# A nanobody against a CoA-binding domain protein, mutation by mutation

The target is a CoA-binding domain-containing protein, and the sequence used may be one domain of it. The binder is a nanobody, a single antibody domain that grips mainly through three loops, CDR1 to CDR3. Everything reported here, structures and changes in binding alike, is computed, not measured. Residue numbers simply count along each chain as shown.

Target: MPIIEKDEDIKKILKESKNVAVVGISTNPSKPSYFVSEVVKNYGFNIYFVNPKYAGQEILGRPVYKSLLDILVDIDIVDVFRRPADVKFTAEEAKKKGFKTFWFQPGTVNEEVVKELDKEGYNVIVGKCMKVECQKLL

Starting binder: QVQLQESGGGLVQAGGSLRLSCAVSGITFSLLALYWYRQAPGKQRELVAIIFEGDFTQYADSAKGRFTISRDNTKNTVYLQMDNLKPEDTAVYYCNAFRSRASYWGQGTQVTVSS

Computed backbone of the complex, before any changes:
């Protein structure tokens, strides 16, 4: 499937997904990675936090992994909270791990990476807040 | 200087048990994420088990129900208890410690499971 824009398609992805990897989690409750994940956690997703800076710690009652490759379950959604310049490394690691949907949060969009993932057949959601989409569609 | 020293490997018959130990020095142990990896001949290194700062654990499917990771913060040691061993568990087992973007590795210990 190409870039996913229609509400019905986003809703289907949200309903069919269980395991969400959140890349770029912060310890700071004022950061989007924290407060978005706080809300998303309450929709029944299994949240896997990734950030080498905070790896080994617990954030929002969940452990923090150093890498996507350390997550020992299948990942449905890779939810990205990284600068556009850094997202390419996240996408490369995600492809090695395996995933279904790559979700670019607002402010994280790298158009080259979007095109690459779309061309390779991954589901891609661009510039949307997963909190807002959950609240709207679920 | 951070040092990781594995021990407890060896030769064991299928169905048997081994306990691997990894002693860590030169860093505050209680703050580490601690990992066991293994590498069989001709294969890529694979993650077996993780224990996090808060003692949350995670296991690879191949290890679930047979292996137990644990830590003793008073001895600065992480363990891997391996029960019901199978020939496919034969590998070099590596201890890894991680904190704040820094990764530290032991030299590895050989585990050989005979049929």
């Amino acid at each position: 499937m190409p870039i996913i824009e229609k509400d019905e398609d986003i809703k289907k992805i949200l309903k069919e997904s269980k395991n969400v990897a959140v890349v770029g989690i912060s310890t700071n409750p004022s950061k989007p990675s924290y407060f978005v994940s706080e809300v998303v956690k309450n929709y029944g997703f299994n949240i896997y936090f990734v950030n080498p800076k905070y790896a080994g710690q617990e954030i929002l009652g969940r452990p923090v992994y150093k890498s996507l490759l350390d997550i020992l379950v299948d990942i449905d959604i890779v939810d990205v909270f990284r600068r556009p310049a850094d997202v390419k490394f996240t996408a490369e690691e995600a492809k090695k791990k395996g995933f279904k949907t790559f979700w670019f949060q607002p402010g994280t969009v790298n158009e080259e990476v979007v095109k690459e993932l779309d061309k390779e057949g991954y589901n891609v959601i661009v510039g949307k807040c997963m909190k807002v989409e959950c609240q709207k569609l679920l | 200087q951070v040092q990781l020293q594995e021990s407890g490997g060896g030769l064991v018959q299928a169905g048997g048990s081994l306990r691997l130990s990894c002693a860590v020095s030169g860093i505050t142990f209680s703050l580490l994420a601690l990992y066991w990896y293994r590498q069989a001949p001709g294969k890529q290194r694979e993650l077996v088990a993780i224990i996090f700062e808060g003692d949350f654990t995670q296991y690879a499917d191949s290890a679930k129900g047979r292996f137990t990771i644990s830590r003793d913060n008073t001895k600065n040691t992480v363990y891997l208890q391996m029960d019901n061993l199978k020939p496919e568990d034969t590998a070099v087992y590596y201890c890894n410690a991680f904190r704040s973007r820094a990764s530290y590795w032991g030299q590895g210990t050989q585990v050989t499971v005979s049929s």

The site on the target joins strand residues Gly56, Gln57, Glu58, Pro63, Val64 and Tyr65 to loop residues Pro52, Lys53, Ala55, Lys66 and Leu72, with Asp70 in a helix. It offers greasy patches, exposed backbone and charges of both signs. In the starting model, the binder's Phe52 and Phe56 (CDR2) lie against Pro63, its Phe98 (CDR3) covers Pro52, Ala55 and Lys66, and its Glu53 pairs backbone to backbone with Gly56.

Each round below tests mutations on the current lead, the best design so far.

1. What happens when round 1 makes G54K/Q58D, both in CDR2? Predicted binding is stronger, and the pair becomes the current lead. Gly54 had no steady contact; Lys54 forms a salt bridge with the target's Glu58, a natural match of opposite charges. Asp58 keeps Gln58's hydrogen bond to Tyr65 but now rests against Leu72. The two mutations arrive together, so neither can claim the gain.

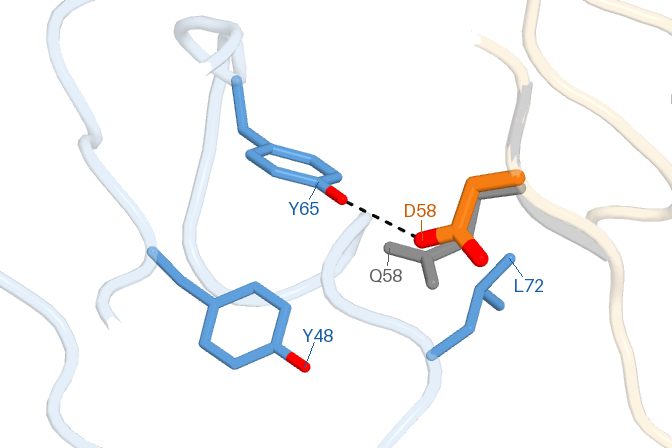
Close-up of Q58D, with the old side chain gray, the new one orange, and target residues Tyr48, Tyr65 and Leu72 blue. Only one of the repeated predictions is pictured each time, with dashes for its possible hydrogen bonds; the discussion ignores those that don't recur across predictions.

2. Can the middle of CDR2 take I50P/F52I? The pair is predicted to be very harmful, so the lead stands. Ile50 had touched Tyr65, while Phe52 spread over Gly56, Pro63, Val64 and Tyr65. The model cannot place the new side chains reliably, so there are no new contacts to read. Isoleucine is smaller than phenylalanine and lacks its aromatic ring, which may leave that surface poorly covered.

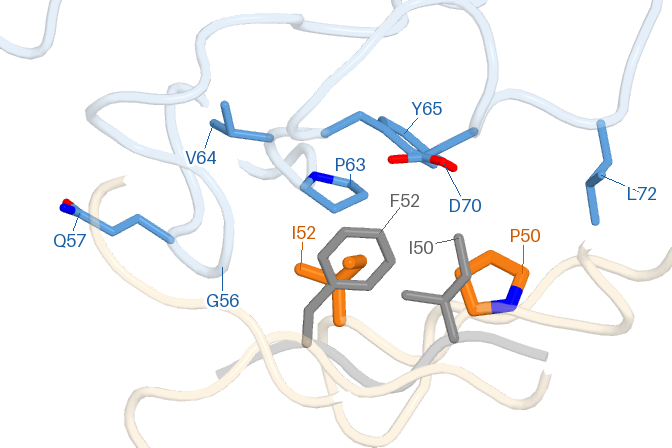
Close-up of F52I and I50P, with target residues including Pro63, Val64, Tyr65 and Asp70.

3. How does E53T/F98Y, one mutation in CDR2 and one in CDR3, compare? It scores above the current lead and replaces it. Thr53 keeps the backbone pairing with Gly56 and adds a side-chain hydrogen bond to that residue's backbone. Tyr98 covers the same Pro52, Ala55 and Lys66 as Phe98 did, and its side chain also bonds to the backbone of Pro52. Both newcomers bring a hydroxyl group, a likely source of the gain, though their shares cannot be separated.

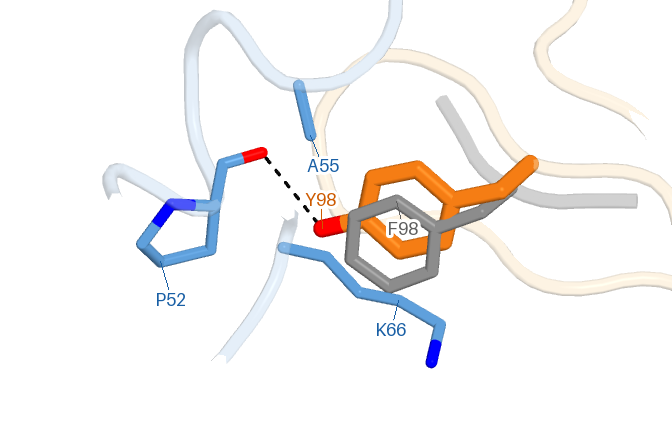
Close-up of F98Y, with target residues Pro52, Ala55 and Lys66.

4. What if both CDR2 phenylalanines change, as F52P/F56L? Predicted affinity decreases, and the lead is kept. Pro52 still meets Pro63 and Tyr65 but loses Gly56; Leu56 holds Pro63 but loses Glu58. Nearby, Thr53 gives up its backbone pairing with Gly56, and Asp58 its hydrogen bond to Tyr65. Replacing two large aromatic rings with smaller side chains probably loosens this part of the loop.

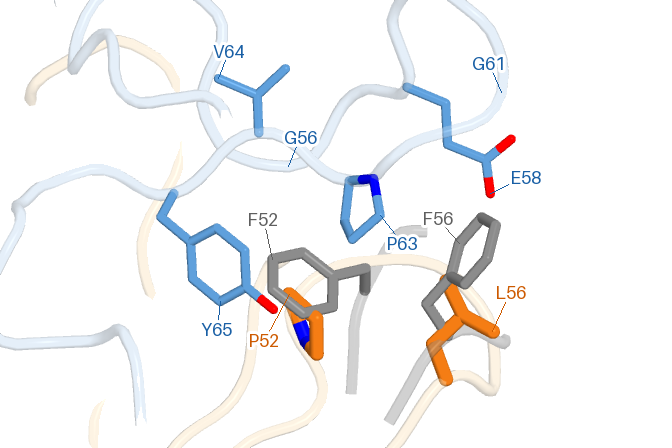
Close-up of F52P and F56L, with target residues including Gly56, Glu58, Pro63 and Tyr65.

5. Does F56L do better beside Y98M in CDR3? This combination scores far below the current lead, which stays. Here Leu56 keeps both of Phe56's contacts, Glu58 and Pro63. Met98 still reaches Ala55 and Lys66, but loses Pro52 along with the hydrogen bond to its backbone. Methionine has no hydroxyl to make that bond, so position 98 is the likelier weak point, although the pair does not prove it.

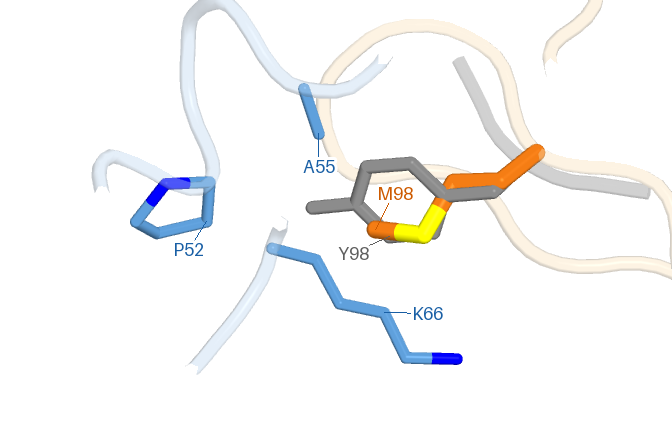
Close-up of Y98M, with target residues Pro52, Ala55 and Lys66.

6. What does T53E/F56V do, with both mutations in CDR2? It is predicted to be harmless, scoring about level with the lead, which is not replaced. Glu53 keeps the backbone pairing with Gly56 but drops the side-chain hydrogen bond, and leans on Gln57 instead. Val56 keeps Pro63 and loses Glu58. The contacts alone do not explain why these losses cost nothing.

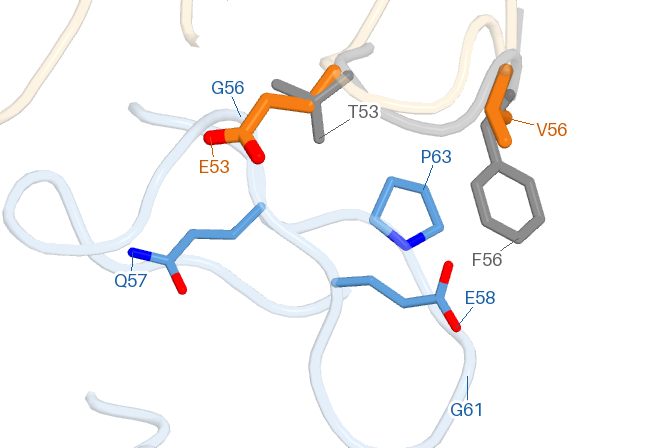
Close-up of T53E and F56V, with target residues including Gly56, Gln57, Glu58 and Pro63.

7. Can new charges help, in Y35R/I50H/Y98F/S100R, which spans all three CDRs? Predicted binding is much weaker, and the lead is unchanged. Arg35 swaps Tyr35's contact with Lys66 for a salt bridge to Asp70, and His50 still touches Tyr65. Phe98 loses the bond to Pro52 and shifts to Ala55 and Gly56. Arg100 pairs with Ala55 through its backbone but sits against Lys53, where like charges should repel. Thr53 also loses its backbone pairing with Gly56. With four mutations, the blame stays shared.

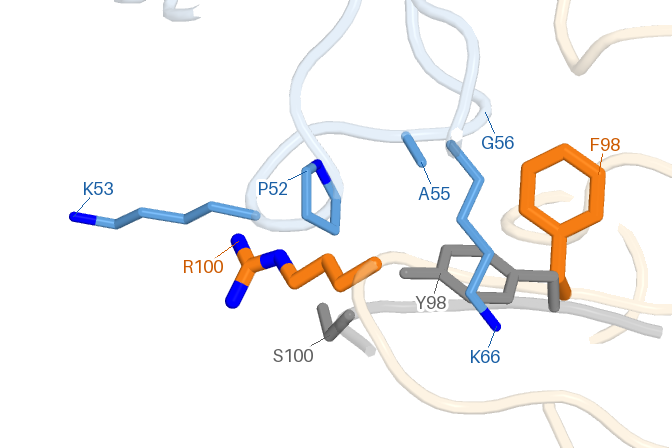
Close-up of Y98F and S100R, with target residues including Pro52, Lys53, Ala55 and Lys66.

8. How does the lead respond to F52V/T53L/F56Y in CDR2 with R101T in CDR3? Predicted affinity decreases sharply, so nothing is carried forward. Before the change, Phe52 covered Gly56, Pro63 and Tyr65, Thr53 bonded to Gly56, Phe56 met Glu58 and Pro63, and Arg101 paired with the backbone of Pro52. None of the replacements is placed with confidence. Valine's smaller, non-aromatic side chain may be part of the trouble, but the set does not isolate it.

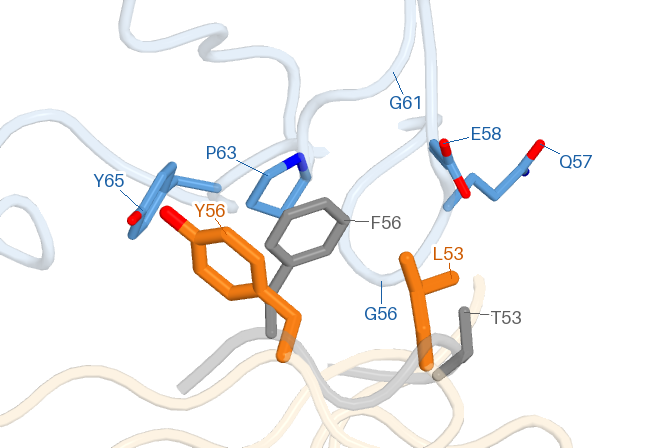
Close-up of F56Y and T53L, with target residues including Gly56, Glu58, Pro63 and Tyr65.

9. What follows from Y35F in CDR1 and D58L in CDR2? The pair is predicted to be severely harmful, and the lead remains. Tyr35 had rested on Lys66, while Asp58 held a hydrogen bond to Tyr65 and touched Leu72. The new side chains have no dependable position in the model. Leucine cannot form Asp58's hydrogen bond, a plausible but unisolated cause.

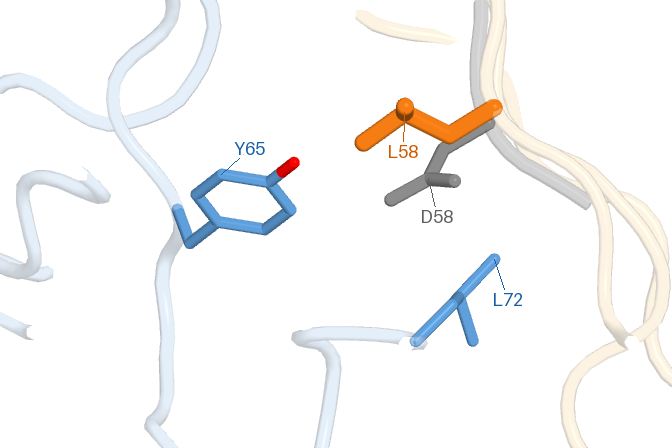
Close-up of D58L, with target residues Tyr65 and Leu72.

10. Is a larger aromatic welcome in CDR3, as Y98W/S100I? The result scores far below the current lead, which holds its place. Trp98 keeps the hydrogen bond to the backbone of Pro52 and still touches Pro52 and Lys66, but loses Ala55. Residue 100 makes only slight contact before and after, and Arg101 comes away from Lys53. Tryptophan's extra bulk may fit badly, yet the drop is larger than these contacts explain.

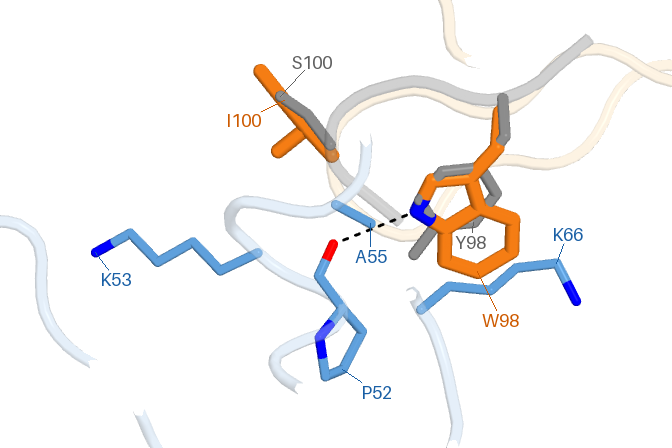
Close-up of Y98W and S100I, with target residues Pro52, Lys53, Ala55 and Lys66.

11. What does Y35H/T53V, in CDR1 and CDR2, change? Predicted binding is weaker, and the lead stays. His35 still rests on Lys66. Val53 keeps the backbone pairing and its contact with Gly56, but has no hydroxyl for the side-chain hydrogen bond. That loss is one candidate cause, though round 6 gave up the same bond at no predicted cost, so His35 may matter too.

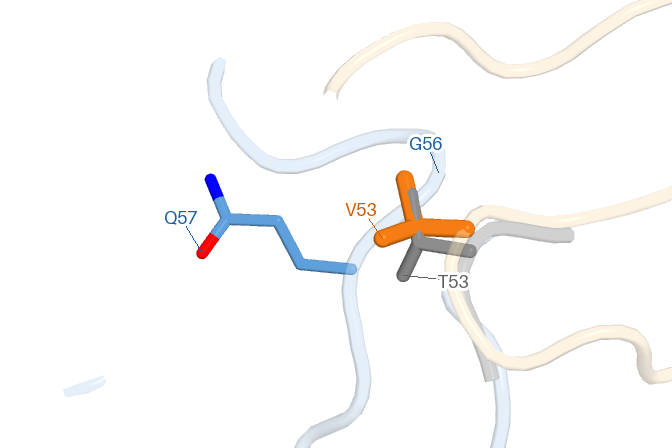
Close-up of T53V, with target residues Gly56 and Gln57.

12. And T53G in CDR2 with Y98F in CDR3? Predicted affinity falls a long way, leaving the lead in place. Gly53 retains only the backbone pairing with Gly56. Phe98 touches everything Tyr98 did, but without the hydrogen bond to Pro52. Two side-chain hydrogen bonds disappear together, which probably contributes. Phe98 was also present before round 3, beside Glu53, and the drop here looks larger than that round's gain, hinting that glycine suits position 53 less well than glutamate.

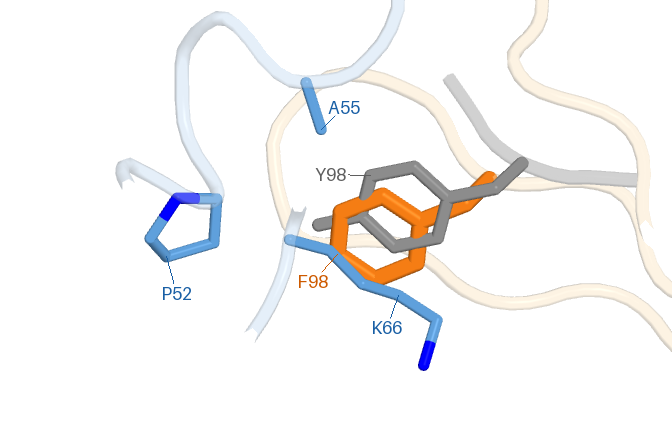
Close-up of Y98F, with target residues Pro52, Ala55 and Lys66.

13. What comes of A33L in CDR1, D55G in CDR2 and A102R/S103D in CDR3? The set is predicted to be helpful and becomes the current lead. Leu33 settles on Ala55 and Gly56, where Ala33 made only slight contact. Asp103 gains a salt bridge to Lys66, a sound pairing of opposite charges. Residues 55 and 102 have no steady contact before or after. Tyr35 turns from Lys66 to Asp70, gaining a hydrogen bond, while Tyr37 loses its bond to Lys66. The credit belongs to the group.

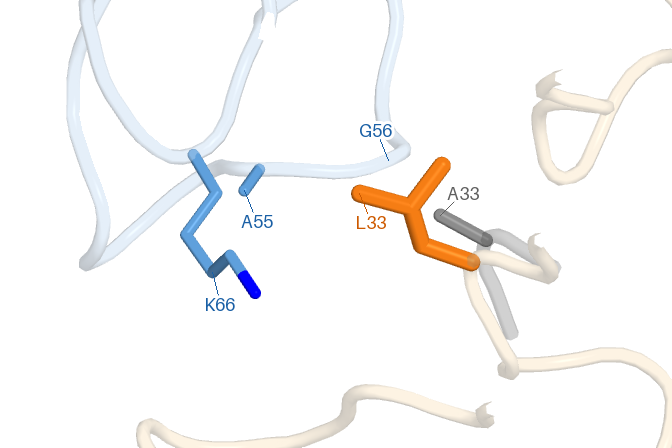
Close-up of A33L, with target residues Ala55, Gly56 and Lys66.

14. Can this lead absorb Y35H/F56Y/Y98R/R101N? It scores far lower with them, and so they are dropped. Tyr35 had bonded to Asp70, Phe56 had met Pro63, Tyr98 had held Pro52, Ala55 and Lys66, and Arg101 had lain on Pro52. The model finds no reliable position for the replacements. Arg98 would bring positive charge close to Lys66, one likely problem among four mutations.

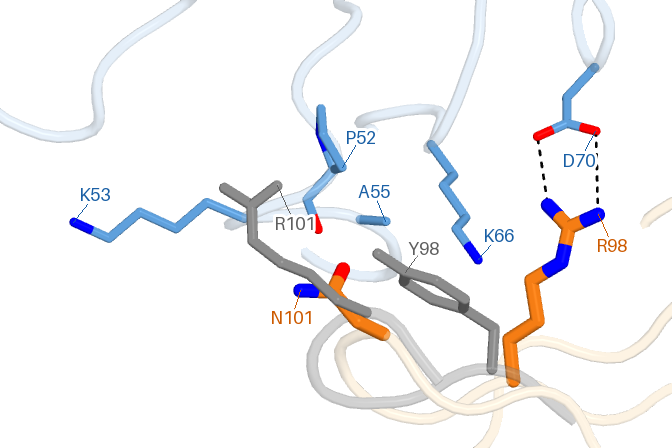
Close-up of Y98R and R101N, with target residues including Pro52, Lys53, Ala55 and Lys66.

15. Would greasy side chains serve instead, as T53L/F56I/Y98I/R101L? Predicted binding is weaker, and the lead survives. Leu53 keeps the backbone pairing, Ile56 holds Pro63 and regains Glu58, and Leu101 stays on Pro52. But Ile98 keeps only Lys66, and Asp103 loses its salt bridge. Leucine and isoleucine cannot replace the hydroxyl hydrogen bonds of Thr53 and Tyr98, which may explain part of the drop.

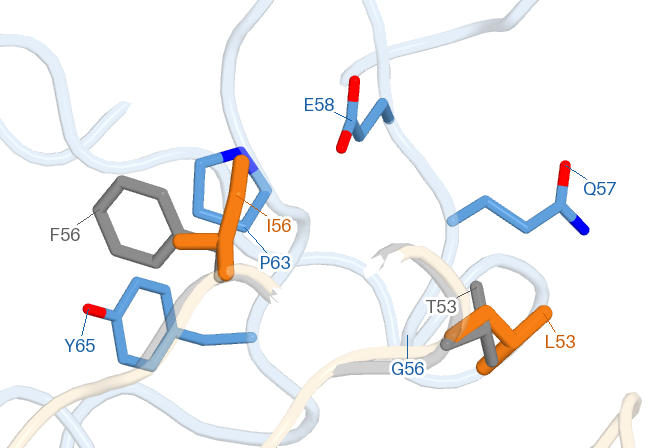
Close-up of T53L and F56I, with target residues including Gly56, Glu58, Pro63 and Tyr65.

16. What if CDR2 takes F52N/F56V? The pair is predicted to be very harmful, and the lead is untouched. Phe52 had covered Gly56, Pro63, Val64 and Tyr65, and Phe56 had met Pro63; neither new side chain is placed with confidence. F56V was harmless alongside T53E in round 6, so suspicion falls on Asn52, a small polar side chain facing a largely greasy patch.

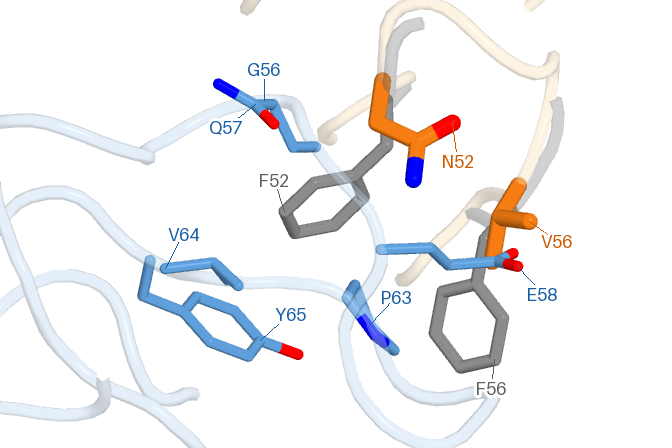
Close-up of F52N and F56V, with target residues including Gly56, Pro63, Val64 and Tyr65.

The best design overall is the lead from round 13, which scores far above the starting binder. It combines G54K/Q58D, E53T/F98Y and A33L/D55G/A102R/S103D.

Final binder: QVQLQESGGGLVQAGGSLRLSCAVSGITFSLLLLYWYRQAPGKQRELVAIIFTKGFTDYADSAKGRFTISRDNTKNTVYLQMDNLKPEDTAVYYCNAYRSRRDYWGQGTQVTVSS

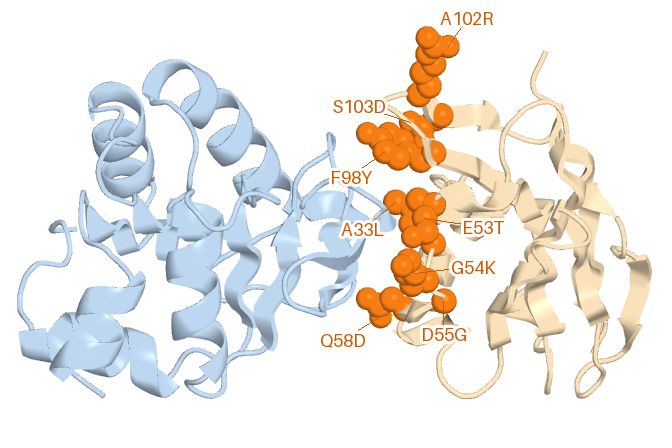
The whole final complex, target pale blue and binder pale orange, with side chains that differ from the start as orange spheres.

What does this target want from a binder? The predictions favor a large aromatic at position 52, over Pro63 and Tyr65: isoleucine, proline, valine and asparagine all appear in losing sets, though never alone. At 98 they favor tyrosine, which joins aromatic cover to a hydrogen bond with Pro52; phenylalanine, methionine, tryptophan, isoleucine and arginine all come with losses. At 53, threonine suits the Gly56 backbone and glutamate seems tolerable, while glycine, valine and leucine appear only in weaker designs. Position 56 looks more forgiving, since valine was once harmless.

Charge should be matched: Lys54 with Glu58, Asp103 with Lys66. Asp58, bonded to Tyr65, and Leu33, against Ala55 and Gly56, also belong to the favored design. Tyr35 and Ile50 are best left alone, as every set that changed them lost. The predictions advise against shrinking Phe52, giving up Tyr98's hydroxyl, or adding positive charge beside Lys53 and Lys66. Because the mutations came in groups, these are leanings to test one at a time.